The target is a HIRAN domain-containing protein from Microbacteriaceae, and the chain shown may be only one domain of it.

Target sequence: MWPFKRRRAASSVPVGAVDLRGLESTRVRVKGTAHYVAQELRESMGGPVYVLRREPGNPHDGWALAVWWGEQRVGYVSAAKAAALSPLLDRVGDTFVVSGMGAYTNSTRLWVDLPKVPALRAFVGSRSVGGSSTF

Starting binder, a 91-residue minibinder: DDDEPGLTNDQKVERDLDDMAEVIQEPDSPLKAAHQAVFRQHRGGMREAFRAASEATRLRINQAFGRLMAEDPSPERLRRFLERTIRRVLQ

Backbone model:
């Protein structure tokens, strides 16, 4: 009997994470999963909720946006998409919650729903201004 | 080898071109049309530029492209960016 078969969805969101799941989004493939996910686990990896973490200290790309499922890094957002989103994300936090899709029968691909740039810009603007009550 | 083992240089170039295209989200947008037009009109110019560029240069180009797209550029500003990039790399 394995004690961790219980509902992960209810407790998978980090405290203090900024939730982006309400924003208009596009579904993109998580990059580099072959590097981070063991071969024997690839068809069971992922789920409907992921955490994005900013890595401004990444030695290869200062815009890096890592993708986490639970406590495991499973890959990254592409460099171009990360460069589009990370400057906006940095205005509101360093850890974010997104929806997505996990691996499925005959697929090892993981997918995350990333906010479209206009939606993210509006979200960031409303939080800065919403704190001051100008809307 | 813990990067993408087994990828040829041409496959890495295609990956980096696909990553660039992913930033343009709206299928019928003027920005998508402008991006596609540069690919058609310059006889493979962006692919040729990415093939000639180092991997580090392709990363910098994709970062600059992502930052440009976050500014909501006009189709003409996007076209000029791509054309200047092709010229700079192939010269």
């Amino acid at each position: 009997m394995w004690p961790f078969k219980r509902r992960r969805a209810a407790s998978s969101v980090p405290v203090g994470a900024v939730d982006l799941r309400g924003l208009e989004s596009t579904r993109v493939r998580v990059k580099g999963t072959a590097h981070y996910v063991a071969q024997e686990l690839r068809e069971s990896m992922g789920g409907p909720v992921y955490v994005l973490r900013r890595e401004p200290g990444n030695p290869h790309d200062g815009w890096a946006l890592a993708v986490w499922w639970g406590e495991q890094r499973v890959g990254y957002v592409s460099a171009a998409k990360a460069a589009a989103l990370s400057p906006l994300l940095d205005r509101v936090g360093d850890t974010f919650v997104v929806s997505g899709m996990g691996a499925y029968t005959n697929s090892t691909r993981l997918w995350v729903d990333l906010p479209k740039v206009p939606a993210l810009r509006a979200f960031v603007g409303s939080r800065s201004v919403g704190g001051s009550s100008t809307f | 080898d813990d990067d993408e083992p087994g990828l040829t240089n041409d496959q890495k170039v295609e990956r980096d071109l696909d990553d660039m295209a992913e930033v343009i989200q709206e299928p019928d947008s003027p920005l998508k049309a402008a991006h596609q037009a540069v690919f058609r009109q310059h006889r493979g110019g962006m692919r040729e530029a990415f093939r000639a560029a180092s991997e580090a240069t392709r990363l910098r180009i994709n970062q600059a492209f992502g930052r440009l797209m976050a500014e909501d550029p006009s189709p003409e500003r996007l076209r000029r960016f791509l054309e200047r990039t092709i010229r700079r790399v192939l010269q």

Every structure and every outcome described here is computed; none of it comes from a binding experiment.

The first candidate carries two replacements, D2→N in the binder's N-terminal loop and R67→Y in helix 3. Its predicted affinity for the target is far lower than that of the starting design, which therefore stays the best design so far. Neither D2 nor N2 holds a lasting contact with the target. R67 lies against the target's W63; Y67 keeps that contact, adds a hydrogen bond to W63 and reaches P87. The local contacts therefore don't explain the drop. The binder also shifts, however: E22 loses its hydrogen bond to the target's S78, and E26 trades a salt bridge with K116 for one with K81. That shift may matter more than the new side chains.

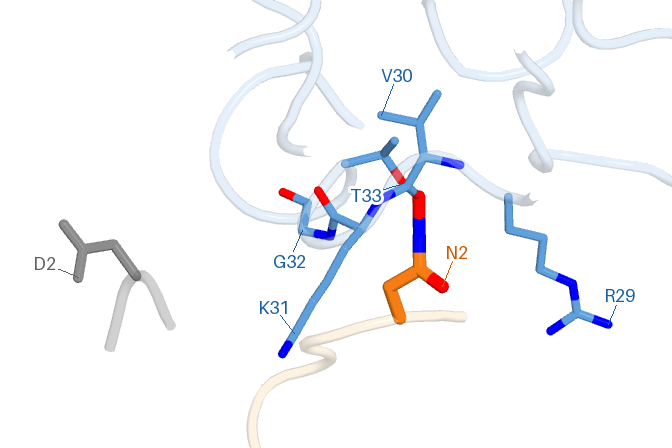
D2→N beside target residues R29, V30, K31, G32 and T33, with the old side chain gray, the new one orange and the target's residues blue. The close-ups each come from a single predicted structure, whose polar contacts are dashed; the text follows the consensus of the predictions, so the two can differ.

The next candidate changes two helix 1 residues, E22→Y and E26→M. In silico, the pair should lower affinity for the target by a wide margin, and it is not carried forward. In the best design so far, E22 forms a salt bridge with the target's K31, a hydrogen bond with S78 and a contact with V28, while E26 forms a salt bridge with K116. The candidate yields no reliable model of the complex, so its new contacts can't be read. One plausible reason is that tyrosine gives up the negative charge E22 holds opposite K31, but the two replacements can't be separated.

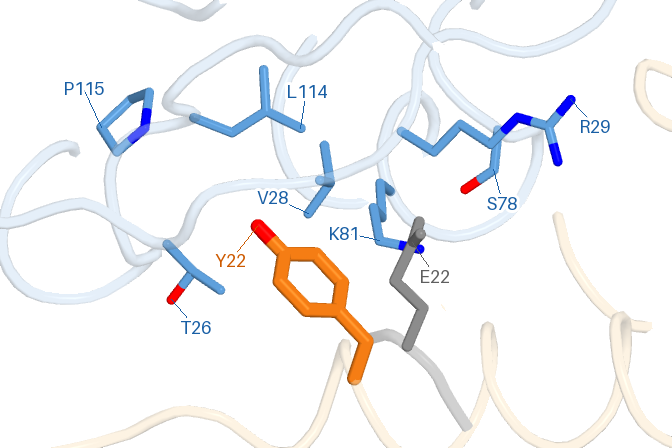
E22→Y near target residues T26, V28, R29, S78, K81, L114 and P115.

Helix 3 is changed next, with Q63→Y and R67→V together. For this candidate, predicted affinity relative to the best design so far falls steeply, and the design is set aside. Q63 hydrogen-bonds to the target's D61 and touches W63 and A83; R67 lies against W63. No trustworthy pose shows what replaces these contacts. Valine is smaller than arginine and uncharged, so it probably covers W63 less well, though the tyrosine may be just as much to blame.

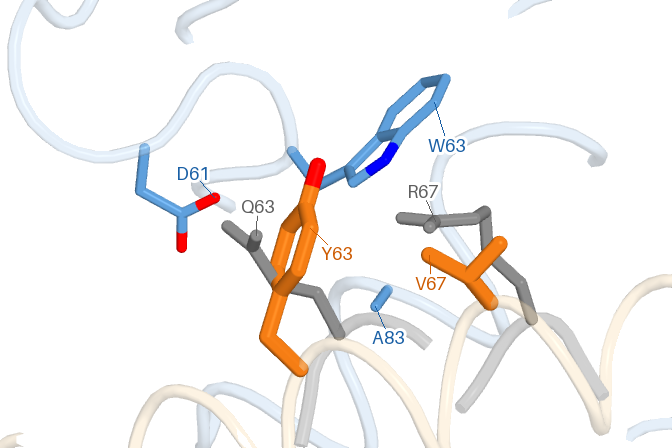
Q63→Y and R67→V near target residues D61, W63 and A83.

Another helix 3 candidate combines N62→L with G66→T. Its predicted target affinity is much lower than that of the best design so far, which remains in place. N62 sits against the target's A80, and G66 passes close to A80, A83 and A84 with only slight contact. The complex is not modelled reliably. Both new side chains are bulkier than the old ones, and a likely reason is that there is little spare room beside this row of alanines.

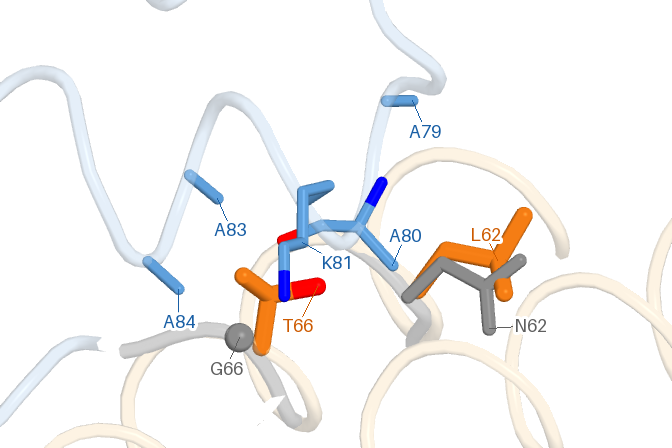
N62→L and G66→T, laid onto the earlier design's pose, near target residues A79, A80, K81, A83 and A84.

A single replacement follows in helix 1, Q25→E. In silico, it should raise affinity for the target, and it becomes the best design so far. Q25 only touches the target's T26. E25 forms a salt bridge with K81, lies against K116 and uses its side chain to hydrogen-bond to the backbone of V117. Elsewhere, the binder's D2 gains a salt bridge with R29, and P5 meets A34. The simplest inference is that a negative charge suits a spot lying between two target lysines.

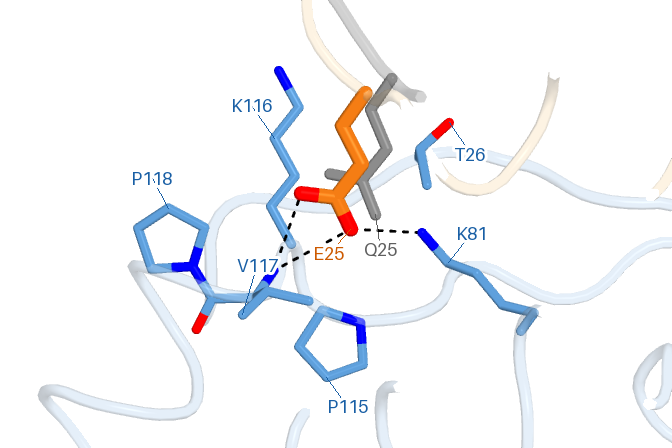
Q25→E near target residues T26, K81, P115, K116, V117 and P118.

Just beyond that position, in the loop after helix 1, the next candidate makes the replacement P27→A. Its predicted affinity relative to the best design so far falls, so P27 is retained. Neither proline nor alanine has a stable contact of its own with the target. What changes is the neighbor: E25 loses its salt bridge with K81, its contact with K116 and its hydrogen bond to the backbone of V117. Proline is more rigid than alanine, so P27 may help to hold E25 in place.

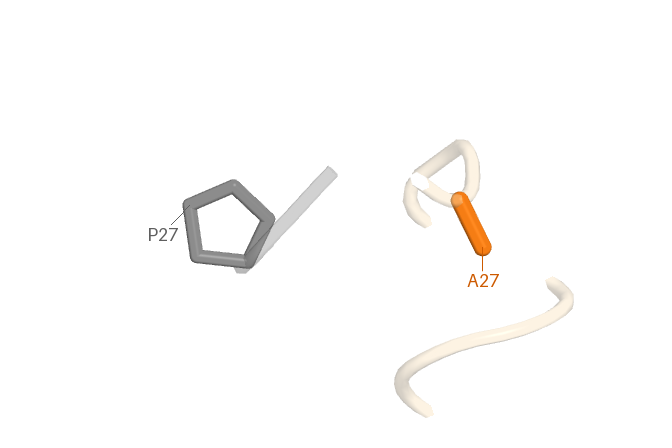
P27→A, with no target residue close enough to be drawn.

The replacement N62→S is then tried alone in helix 3. Predicted target affinity is similar to that of the best design so far, and the change is not adopted. Serine keeps the contact with the target's A80. R67 gains a contact with P87, while P5 loses A34 and E22 loses its hydrogen bond to S78. A small polar residue appears to fit beside A80 as well as asparagine does, and the changes elsewhere may roughly cancel out.

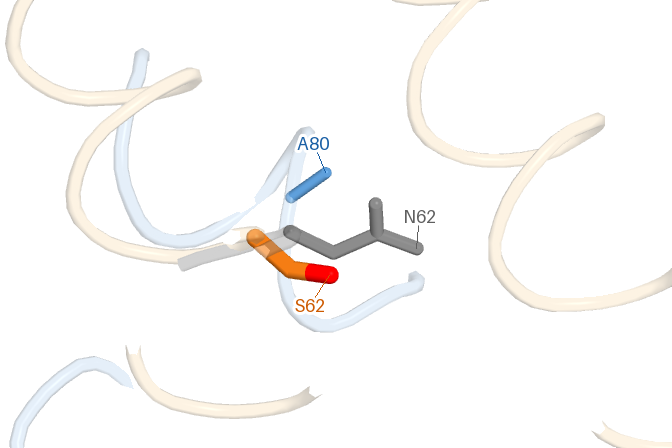
N62→S near target residue A80.

One turn further along helix 3, G66→D is tested on its own. In silico, this should lower affinity for the target sharply, and glycine stays. G66 lies near the target's A80, A83 and A84, touching them only lightly. With aspartate the complex can no longer be modelled with confidence. The probable reason is that aspartate brings both bulk and charge to a close approach against small, nonpolar alanines.

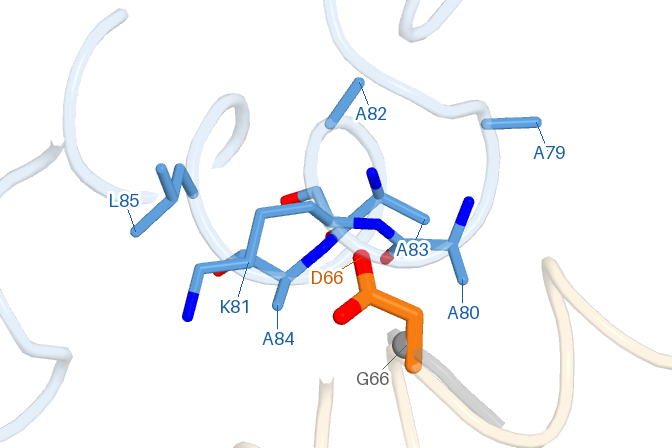
G66→D, laid onto the earlier design's pose, near target residues A79, A80, K81, A82, A83, A84 and L85.

Two more helix 3 replacements, L59→E and R67→W, are made together. For this candidate, predicted affinity relative to the best design so far falls a long way, and neither change is kept. L59 has a slight contact with the target's A79, and R67 lies against W63. Again the new pose is unreliable. Tryptophan is aromatic, like W63, but it lacks arginine's positive charge, as do the tyrosine and valine tried here earlier. That loss may contribute, although each of the three came with a second change.

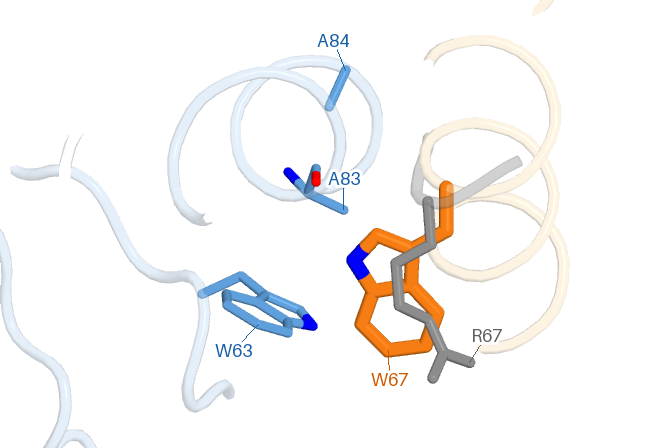
R67→W, laid onto the earlier design's pose, near target residues W63, A83 and A84.

The next candidate joins E26→L in helix 1 to N62→S in helix 3. Its predicted target affinity is higher than that of the best design so far, and it takes over that role. E26 has a salt bridge with the target's K116 but also sits near the like-charged E24. L26 instead lies against K81 and L85, and its backbone hydrogen-bonds with the backbone of V117. S62 keeps A80. E22 gains a salt bridge with K81 while losing V28 and S78, V23 also reaches K81, and P5 loses A34. Since N62→S alone left the prediction level, the gain probably depends on E26→L, whose nonpolar side chain suits L85.

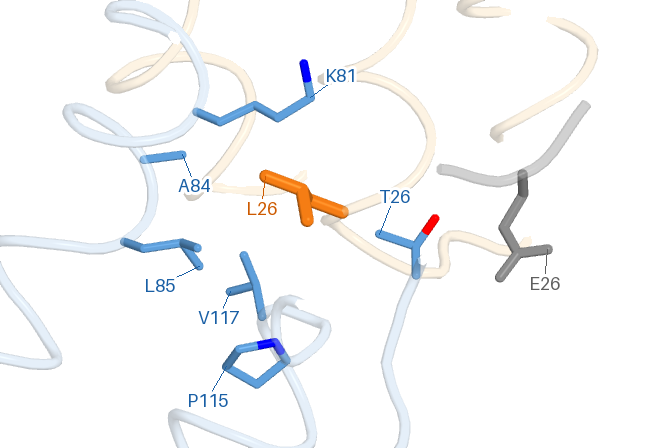
E26→L near target residues T26, K81, A84, L85, P115 and V117.

Now D28→W, in the loop after helix 1, is paired with S62→F in helix 3. In silico, the pair should lower affinity for the target by a large amount, so D28 and S62 remain. D28 forms a salt bridge with the target's K116 and touches P118, despite lying near E24. W28 still touches K116 but loses the salt bridge and P118. F62 keeps A80 and adds A79. Elsewhere, D19 loses its contact with S78 and E22 its packing against K81. Losing the charge opposite K116 is one likely cause; the large ring at position 62 is another.

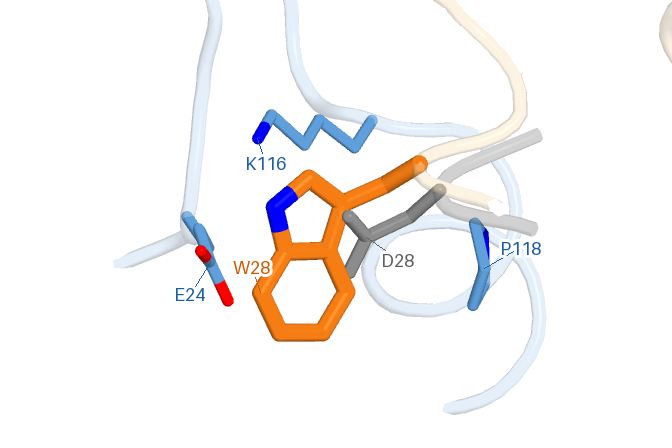
D28→W near target residues E24, K116 and P118.

In the N-terminal loop, D3→E lengthens an acidic side chain. For this candidate, predicted affinity relative to the best design so far stays level, and aspartate is kept. D3 hydrogen-bonds through its side chain to the backbone of the target's G32, and also to T33. E3 gives up both bonds and forms a salt bridge with K31 instead. The negative charge is preserved, and one set of polar contacts seems to make up for the other.

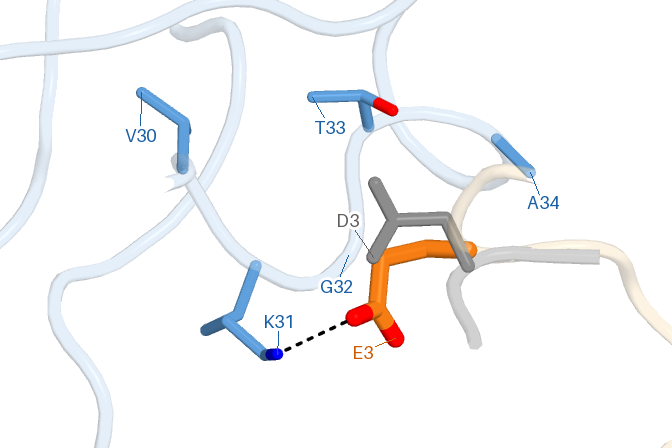
D3→E near target residues V30, K31, G32, T33 and A34.

Helix 1 is revisited with V23→W. Its predicted target affinity is far lower than that of the best design so far, and valine stays. V23 rests against the target's A80 and K81. W23 keeps both and adds A84 and V117, while D19 gains a salt bridge with K81 and L26 gains T26. The contact list grows, so it does not explain the result. Tryptophan's size may strain the fit, but the model doesn't show this directly.

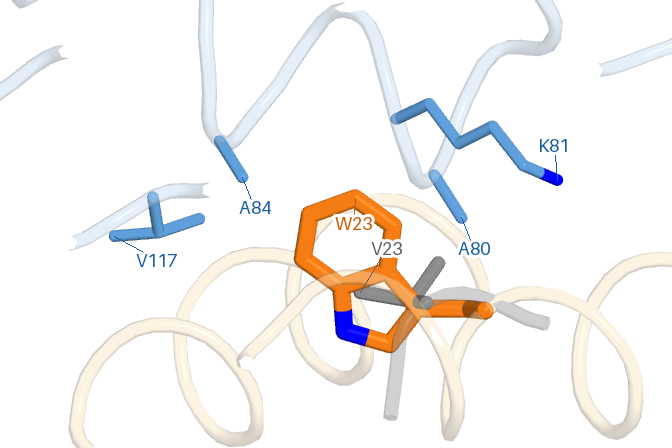
V23→W near target residues A80, K81, A84 and V117.

The next candidate combines E25→L in helix 1 with A70→K in helix 3. In silico, it should lower affinity for the target severely, and it is rejected. In the current best design, E25 makes only light contact with the target's T26 and K116. A70 sits against A84, and its backbone hydrogen-bonds to R121. No dependable pose is available for the pair. Lysine places a large, positive side chain near R121, which is a plausible problem, but the contribution of E25→L can't be isolated.

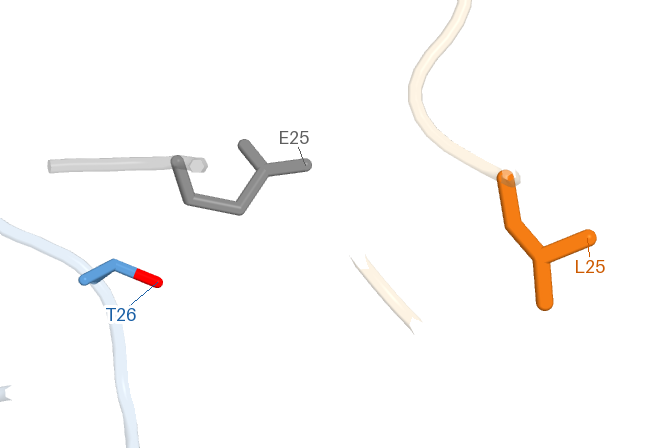
E25→L, laid onto the earlier design's pose, near target residue T26.

Two loop acids are then removed together, by D1→A and D28→G. For this candidate, predicted affinity relative to the best design so far drops sharply, and both aspartates stay. D1 forms salt bridges with the target's R29 and R109; D28 forms one with K116 and touches P118. The complex is no longer modelled reliably. Neither alanine nor glycine can replace a negative charge facing basic residues, which is the likeliest reason for the fall.

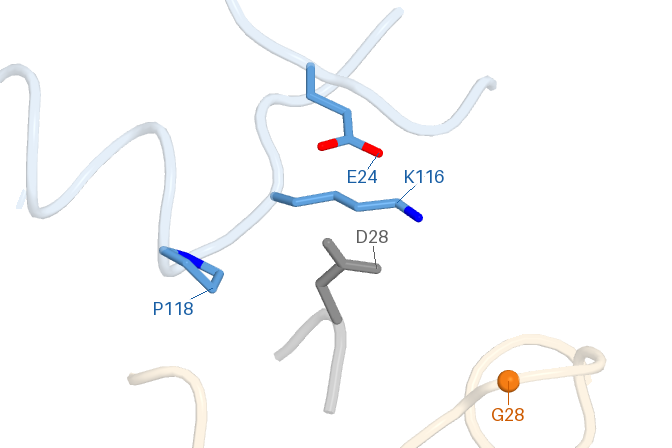
D28→G, laid onto the earlier design's pose, near target residues E24, K116 and P118.

The last candidate reverses a charge in helix 1, R15→E. Its predicted target affinity is similar to that of the best design so far, so R15 is retained. R15 has only a slight contact with the target's K31, whereas E15 forms salt bridges with R29 and K31. D19 also gains a salt bridge and a backbone hydrogen bond with K81, but D1 loses its salt bridge with R109. The gains near position 15 may be offset by that loss.

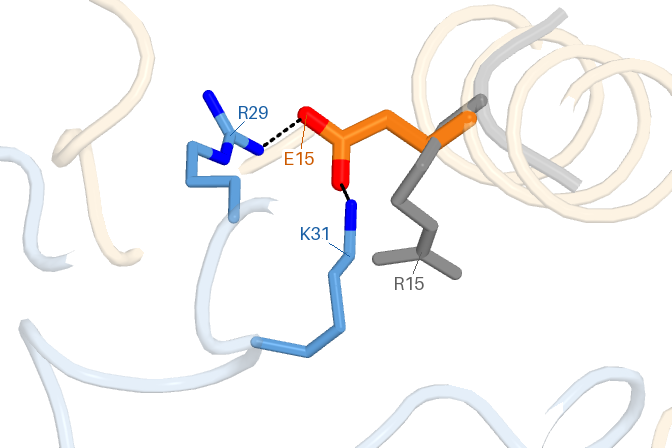
R15→E near target residues R29 and K31.

The overall best is therefore the design carrying Q25→E, E26→L and N62→S, with a predicted affinity far above that of the starting design.

Final binder sequence: DDDEPGLTNDQKVERDLDDMAEVIELPDSPLKAAHQAVFRQHRGGMREAFRAASEATRLRISQAFGRLMAEDPSPERLRRFLERTIRRVLQ

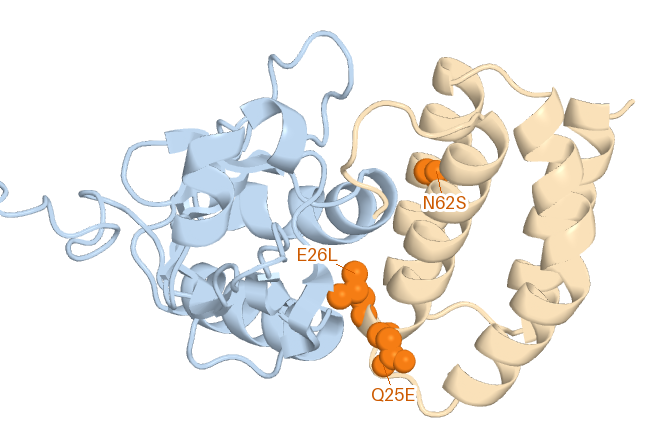
The whole final complex, with the target pale blue, the binder pale orange and the side chains that differ from the start shown as orange spheres.

What this target wants, according to the predictions, is first of all negative charge facing its basic residues. In the final model, D1, D2, D3 and E4 of the binder's loop meet R29, K31, G32, T33, R42 and R109, while D19 and E22 in helix 1 pair with K31 and K81, and D28 pairs with K116. The predictions favor keeping acids at these positions. Position 3 accepts either aspartate or glutamate, but the evidence at 1, 22 and 28 comes only from paired replacements. Position 25 favors glutamate over glutamine, and P27 is worth keeping beside it.

The second need is a close, mostly nonpolar fit against A80, A83, A84 and L85. Position 26 favors leucine, position 23 a compact valine and position 66 glycine. Position 62 takes a small polar residue, serine or asparagine; the larger leucine and phenylalanine appeared only in candidates that fared far worse, each alongside another change. Q63 and R67 cover W63, and A70 sits against A84. These three are best left alone, though no replacement there was tested singly.

The things to avoid are bulk or charge where helix 3 runs close to the alanines, a large aromatic at position 23, and the loss of acids that face lysine or arginine. Extra contacts alone are a poor guide: V23→W gains several and is still predicted to bind far less well.